# Tuning a minibinder against the ribonuclease P protein component

The starting design was a 94-residue minibinder modelled against the ribonuclease P protein component from Acidobacteriota.

Target sequence: MKVSSESFPKSARLLKHADFDRVYRAGQRHFSSNMSVFFLRRMEKQEQAKDAGPRIGLTVGRALGGAVMRNRIRRRMRAAVRKQLAKLRQPVDVVFNPRKSAAEMDFGALTNEIGQAFAAITAGRNSMRSVKQ

Starting binder sequence: SLDIENMSVEELMAKIKELKAEIAEKLEKGEDDTELAKLADALFDQLAVLERQTPAGRRRAARGKRESIAAYLFAKFIADLYYGGGDYDDDYDD

Backbone model:
């Protein structure tokens, strides 16, 4: 019914603390100028057989500022993710950790950075860890 | 500059503690922590390598990456830096 301009479907949200922990423990990392991104492909064996799409989580720690600043970061991140979500069609859990710059940087640039993260997730199954072949 | 491949577990943990403090400071200042975060990631990867050199670590690794102690410590490192007193995104409102 009511869809907030900054929301995406509940099925595409990563909501449980345990799922965030799982992504951090077992997932891969993509670092960029204004955010760290953590992602984990869901395995077929457990909950995953019927989940076809991405689940997106966002953390905004207190170190980034007061409530007004953190809410601004959240709103901008959600809006930018929504614009790029179609690029990610895999059963992957993704956690964004934005930096404080996300509050004020150019929105188009923010959106592009998220799009690049989604493209890397889609293309690079294992973004190669350096050196250790 | 760091010769990560030759660091002991003790040396790795000490450096990780230093990096945690440095990253926390950069987050408070709104500064770019990317290079420090990449370094921390590499240190935890090396902890995982050393863990797999033990019989118990090999058994844990055989069961999956999330079973490793290094993976647990990394998740705690991230949680301490990015969850510490902070908020999860609650998508119910807006």
């Amino acid at each position: 019914m009511k869809v907030s301009s900054e929301s995406f479907p509940k099925s595409a949200r990563l909501l449980k603390h345990a799922d965030f922990d799982r992504v951090y423990r077992a997932g891969q990392r993509h670092f960029s100028s204004n955010m760290s991104v953590f992602f984990l492909r869901r395995m077929e064996k457990q909950e995953q057989a019927k989940d076809a799409g991405p689940r997106i989580g966002l953390t905004v720690g207190r170190a980034l500022g007061g409530a007004v600043m953190r809410n601004r970061i959240r709103r901008r991140m959600r809006a930018a993710v929504r614009k790029q979500l179609a690029k990610l069609r895999q059963p992957v859990d993704v956690v964004f950790n934005p930096r404080k710059s996300a509050a004020e940087m150019d929105f188009g640039a923010l959106t592009n950075e998220i799009g690049q993260a989604f493209a890397a997730i889609t293309a690079g199954r294992n973004s190669m860890r350096s050196v250790k072949q | 500059s760091l010769d990560i491949e030759n660091m002991s577990v003790e040396e790795l943990m000490a450096k990780i503690k230093e990096l945690k403090a440095e990253i926390a400071e950069k987050l408070e200042k709104g500064e770019d922590d990317t290079e420090l975060a990449k370094l921390a990631d590499a240190l935890f990867d090396q902890l995982a390598v050393l863990e797999r050199q033990t019989p118990a670590g090999r058994r844990r690794a055989a069961r999956g990456k999330r079973e490793s102690i290094a993976a647990y410590l990394f998740a705690k490192f991230i949680a301490d830096l990015y969850y510490g007193g902070g908020d999860y995104d609650d998508d119910y409102d807006d």

The binder's second helix lay against a target strand carrying R29 and F31, while the acidic loop just before it paired with target R99. Its fourth helix covered target Y24, R25 and F38, and its aspartate-rich tail reached toward target R70, R74 and R78.

All structures and outcomes described here are a model's predictions, plausible but untested by experiment. Each design was compared with the parent sequence, meaning the best one up to that point.

## Design 1: A37M

Binder A37, in the second helix, rested against target F31. Replacing it with methionine was predicted to stabilize the complex greatly. M37 kept that contact, the binder shifted, and binder E28 and Y82 gained backbone hydrogen bonds to target K100 and R62, respectively. The longer nonpolar side chain probably covered the aromatic ring better. This design became the parent sequence.

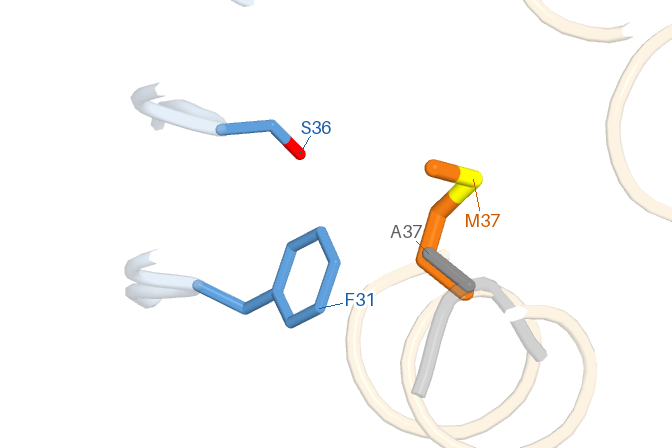
A37M beside target F31 and S36, with the old side chain in gray, the new one in orange and target residues in blue. Here and below, any dashes link polar atoms that lie close in one sampled model; the text goes by what most predictions agree on, which may be fewer bonds.

## Design 2: K65D

Binder K65, in a loop, touched target A26 and sat near the like-charged R29. Reversing its charge with aspartate left computed binding about the same. D65 only grazed target A26 and R129 and formed no salt bridge, which suggests that charge mattered little here. The lysine was retained.

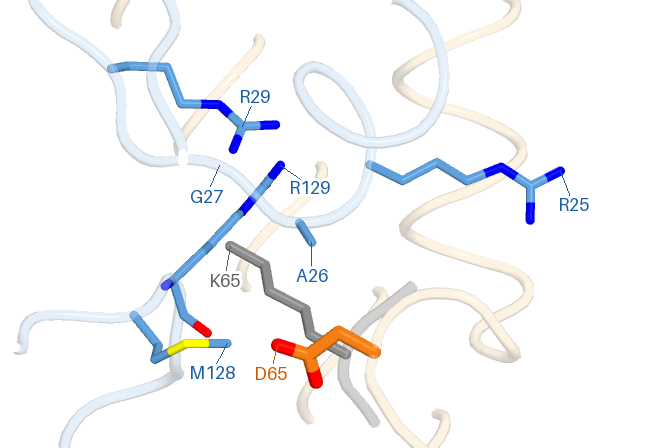
K65D with target R25, A26, G27, R29, M128 and R129.

## Design 3: D33V/M37E

Valine replaced binder D33, a loop residue salt-bridged to target R99, and glutamate replaced M37 against target F31. The modelled interaction got weaker, and the pair was dropped.

V33 touched target R99 without a charge to offer. E37 took up that salt bridge, stayed against F31 and hydrogen-bonded to S36, but the binder moved and its Y82 lost backbone hydrogen bonds. Either mutation, or both, could have been responsible.

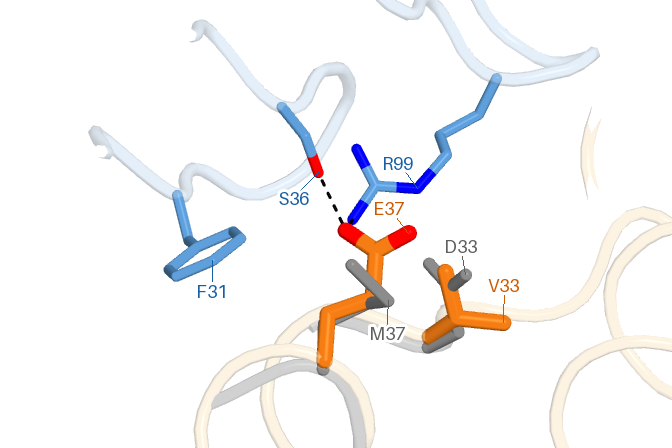
D33V/M37E with target F31, S36 and R99.

## Design 4: Y82D

Binder Y82, in the fourth helix, nestled against target T59, L64 and N97, with its backbone bonded to those of R62 and A63. With aspartate there, the design was far less likely to bind, by the model. In a shifted pose, D82 formed a salt bridge with target R62 and hydrogen bonds to the nearby backbone. These apparently could not replace the ring's broad packing, so tyrosine stayed.

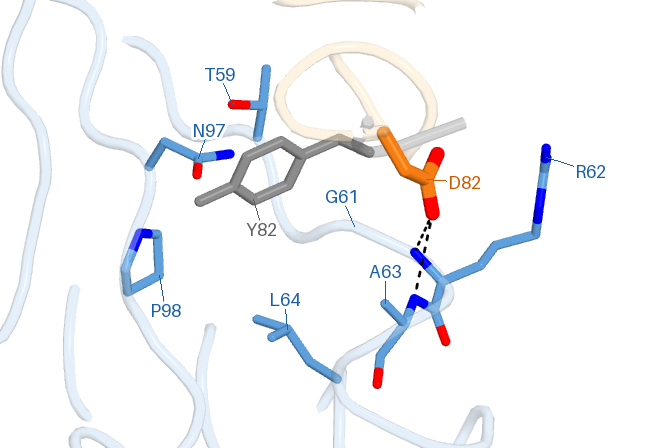
Y82D among target T59, R62, A63, L64 and N97.

## Design 5: D41S

In the second helix, binder D41 formed a salt bridge with target R29 and touched F31. Computed binding went up when it became serine. S41 kept the F31 contact and hydrogen-bonded to R29 through both side chain and backbone, while binder E67 gained a salt bridge with target R25. A small neutral group may sit more comfortably beside an aromatic ring than a charge does. D41S joined the parent sequence.

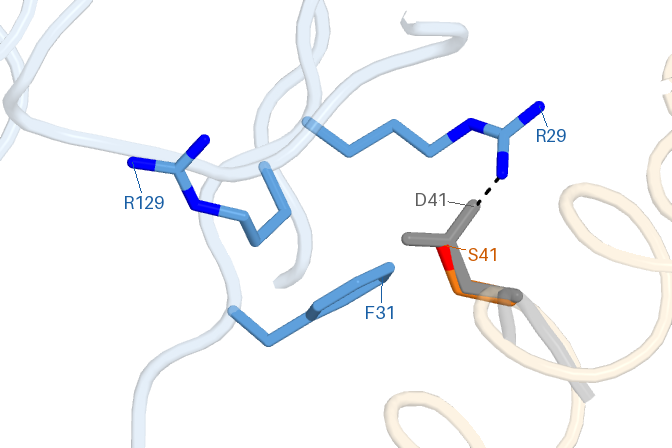
D41S with target R29, F31 and R129.

## Design 6: F74I

Binder F74, in the fourth helix, lay against target R29 and F38. The change to isoleucine was expected to hurt, and it was not kept. I74 still reached R29 but lost F38, and the binder settled differently. A shorter, branched side chain probably could not span both partners as the flat ring had.

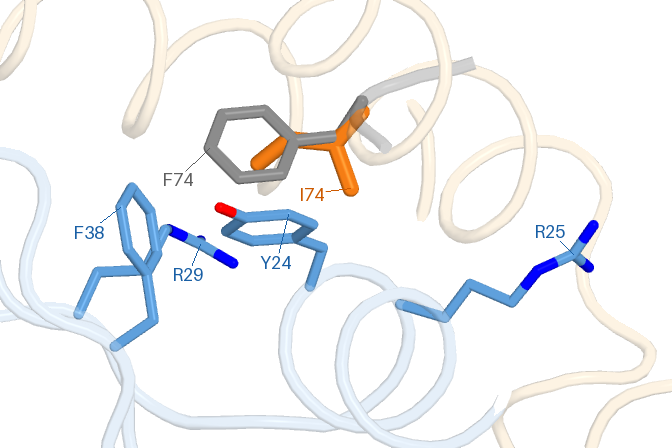
F74I with target Y24, R25, R29 and F38.

## Design 7: E28K

Binder E28, in the first helix, made a backbone hydrogen bond to target K100. Swapping it for lysine made no appreciable difference to predicted binding. The pose shifted, but K28 made the same bond, presumably because a main-chain contact depends little on the side chain. The parent sequence was unchanged.

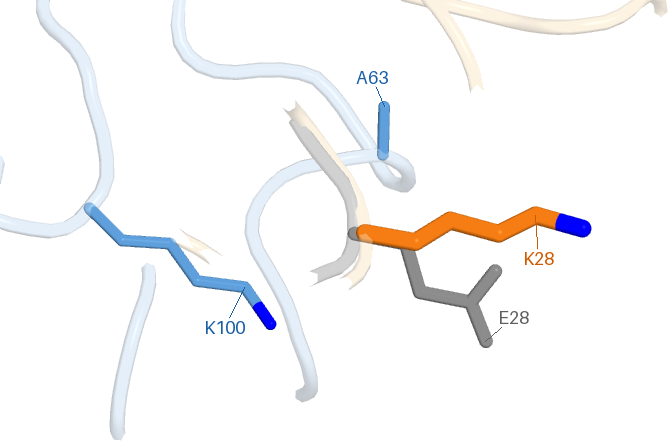
E28K near target A63 and K100.

## Design 8: A75Y/D87Y

Tyrosines replaced binder A75, which touched target Y24 from the fourth helix, and D87, a loop residue that brushed target R62. The modelled interaction held roughly level. Y75 reached target D21 as well as Y24, while Y87 stayed marginal. Elsewhere, target R25 traded binder E67 for R66, so gains and losses may have cancelled. Neither mutation was carried forward.

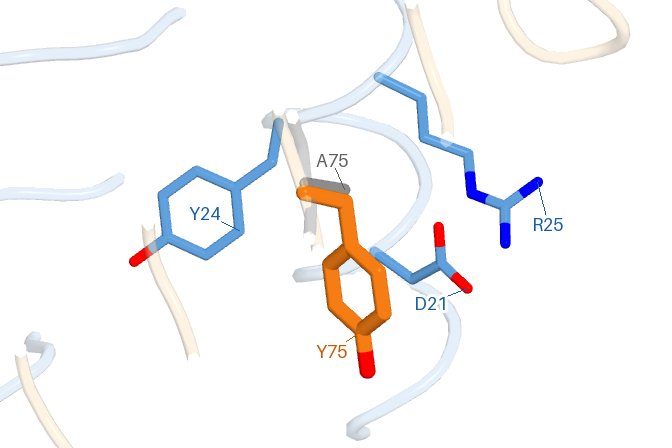
A75Y with target D21, Y24 and R25.

## Design 9: Y92F

Binder Y92, in the short fifth helix, leaned on target H17. Removing its hydroxyl to give phenylalanine was expected neither to help nor to hurt. F92 lay instead against target F8, F20, G57 and L58. That nonpolar setting looks well suited to it, so the contacts do not explain the lack of gain. Tyrosine remained.

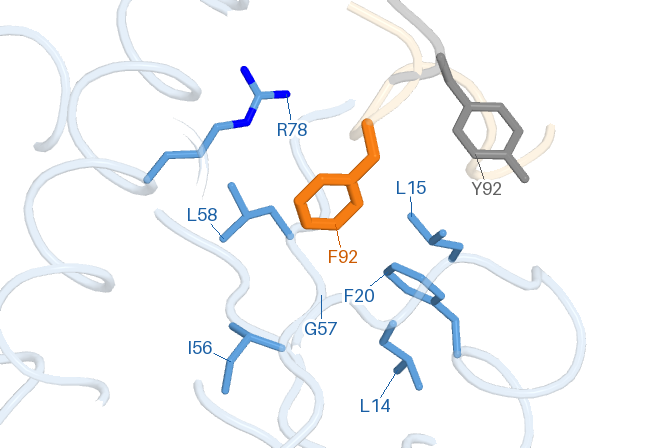
Y92F with target L15, F20, G57 and L58, the old binder overlaid on the new pose.

## Design 10: D45Q

Binder D45, in the second helix, formed a salt bridge with target R29. Glutamine in its place was predicted to destabilize the complex severely and was discarded. Q45 made no lasting contact with the target, and binder E67 lost its pairing with target R25. With position 41 already neutral, D45 was probably the main counter-charge for R29.

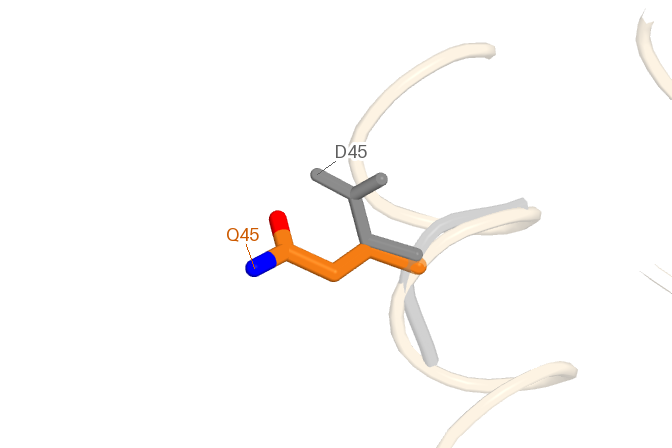
D45Q with the old binder overlaid on the new pose and no target residue near enough to draw.

## Design 11: R66E/Y88D

Two binder loop residues became acidic: R66, which had no consistent target partner, and Y88, which touched target H17 and Y24 and hydrogen-bonded to D21. The modelled interaction got stronger, and both mutations entered the parent sequence.

E66 lay against target R25 and made a backbone hydrogen bond to it, while binder E67 let go of that arginine. D88 formed a salt bridge with target R62, and binder D94 gained one with target R74. Extra negative charge plausibly suited this arginine-rich surface, though neither mutation can be credited alone.

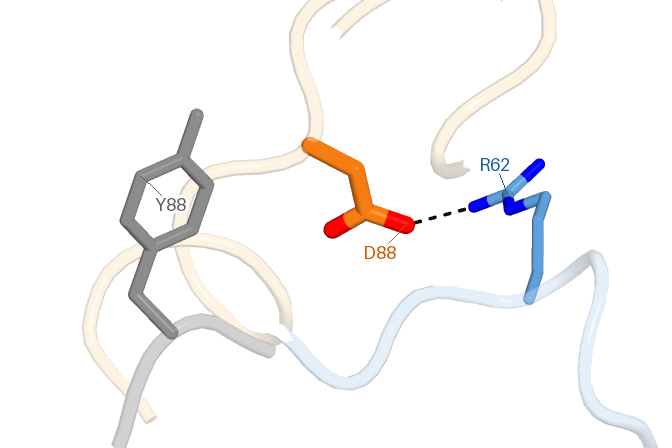
Y88D with target R62, the old binder overlaid on the new pose.

## Design 12: F74H

Binder F74, still against target R29 and F38, was changed to histidine. Computed binding fell sharply, so phenylalanine was retained. H74 hydrogen-bonded to R29 but lost F38, and binder Y82 lost its backbone bonds to target R62 and A63. As with isoleucine, the result suggests that a large nonpolar ring reaching F38 helped seat the fourth helix.

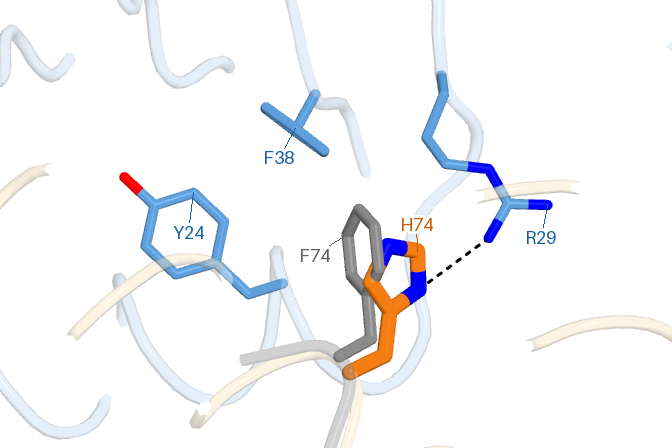
F74H with target Y24, R29 and F38.

## Design 13: D33W

Tryptophan replaced binder D33, the loop partner of target R99. By the model, this design was less likely to bind. W33 spread over target M35, S36 and R99, but the salt bridge disappeared, as did the hydrogen bond from binder T34 to R99. The added surface seemingly did not repay those polar losses, and aspartate stayed.

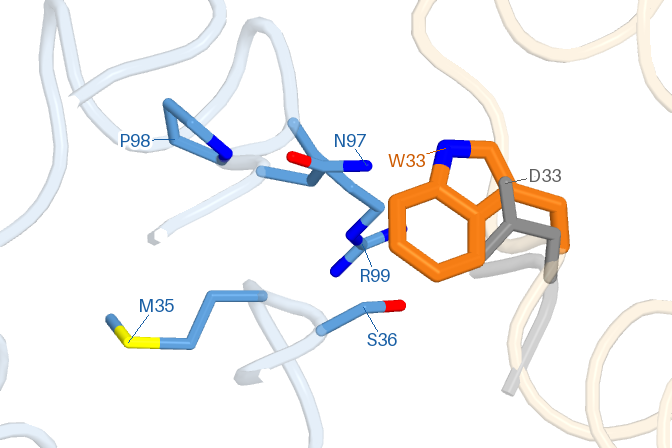
D33W with target M35, S36, N97, P98 and R99.

## Design 14: D45G

Binder D45, paired with target R29, was cut back to glycine. The modelled interaction became much weaker, and the mutation was dropped. G45 had no stable hold on the target, and binder T34 and Y82 lost contacts too. Glycine may have loosened the helix, but glutamine's similar result points to the missing salt bridge as the shared cause.

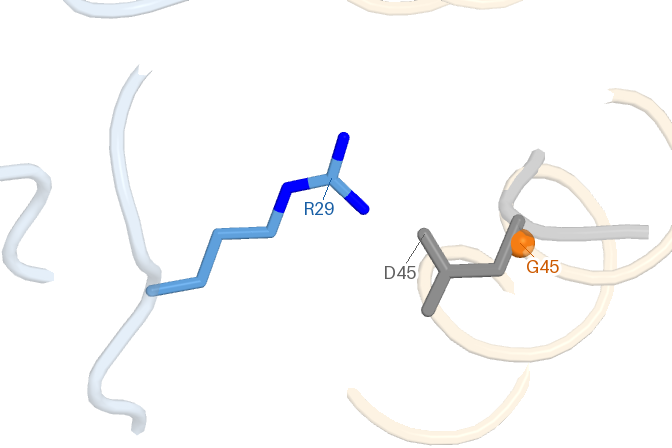
D45G beside target R29.

## Design 15: Y92F

Phenylalanine was tried again at binder Y92, which in this parent sequence touched target H17 and F20. Predicted stability was essentially unchanged. This time F92 found no regular partner on the target. Similar outcomes from such different placements suggest that this ring contributed little, and the mutation was not adopted.

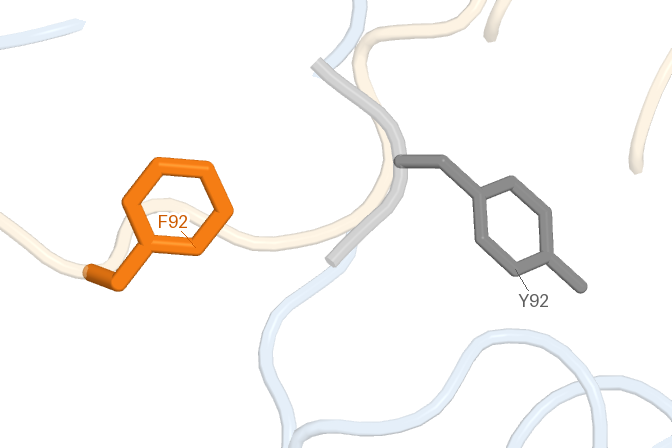
Y92F with the old binder overlaid on the new pose and no target residue within drawing distance.

## Design 16: F44Y

Binder F44, in the second helix, only skimmed target R29. Adding a hydroxyl to make tyrosine had no clear effect on computed binding. Y44 was just as peripheral, probably leaving the new group with nothing to engage. The parent sequence kept F44.

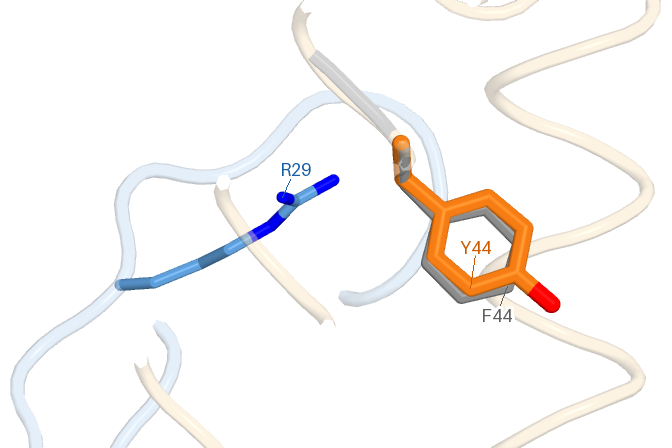
F44Y near target R29.

## Design 17: D33P

Proline took the place of binder D33, which lay against target R99 and paired with its charge. This was predicted to destabilize the complex and was not carried forward. P33 still touched R99 but could not form the salt bridge. The valine and tryptophan variants shared that loss, making charge a likelier explanation than proline's stiffness alone.

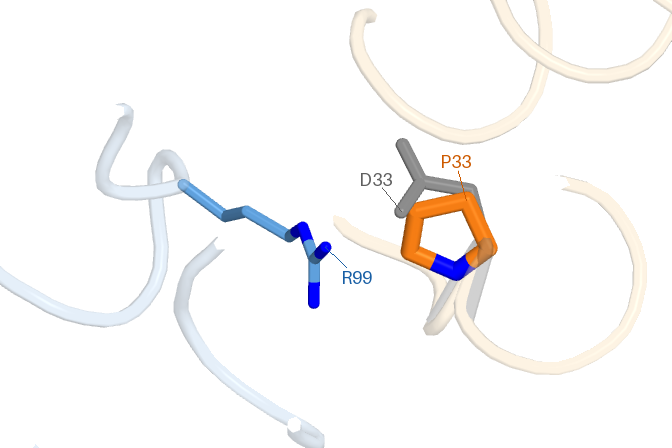
D33P beside target R99.

## Design 18: K38M

Binder K38, resting on target F31 from the second helix, became methionine. The design was about as likely to bind as the parent sequence, by the model. M38 kept F31 and also reached target M128 and V131, while binder D94 lost its salt bridges to target R74 and R78. These changes may have offset each other or simply mattered little. Lysine was kept.

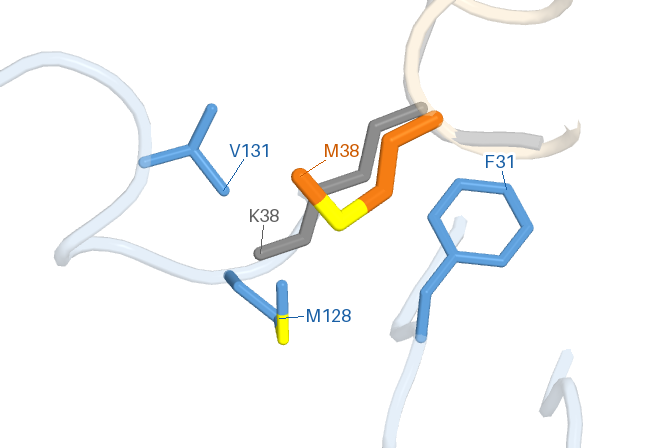
K38M with target F31, M128 and V131.

## The final design

The best overall was design 11, carrying A37M/D41S/R66E/Y88D. Its predicted binding was far stronger than that of the starting design, and the model was confident in its interface.

Final binder sequence: SLDIENMSVEELMAKIKELKAEIAEKLEKGEDDTELMKLASALFDQLAVLERQTPAGRRRAARGKEESIAAYLFAKFIADLYYGGGDDDDDYDD

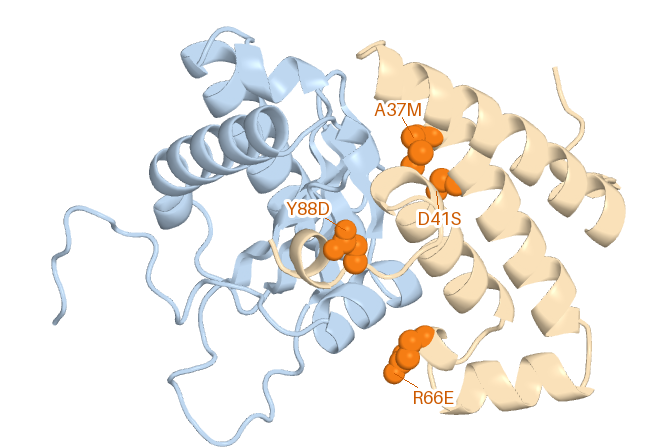
The whole final complex, with the target in pale blue, the binder in pale orange and side chains that differ from the start as orange spheres.

## What this target wants from a binder

The predictions favor aromatic anchors supported by well-placed acids. On the binder's fourth helix, they favor phenylalanine at 74 against target R29 and F38, and tyrosine at 82 against target T59, L64 and N97. Beside target F31, they favor a long nonpolar side chain at binder position 37 and a small, neutral hydrogen-bonding one at 41.

Aspartates are preferred at binder positions 45 and 33, facing target R29 and R99, respectively. Acids at 66 and 88, near target R25 and R62, were favored as a pair. Binder positions 28, 38, 44, 65 and 92 tolerated the substitutions tried, as did 75 and 87 together.

The model argues against removing the charge at binder position 33 or 45, and against smaller side chains at 74 or 82. It also gives no support to adding acids indiscriminately: even on this basic target, a new salt bridge did not make up for a lost aromatic anchor.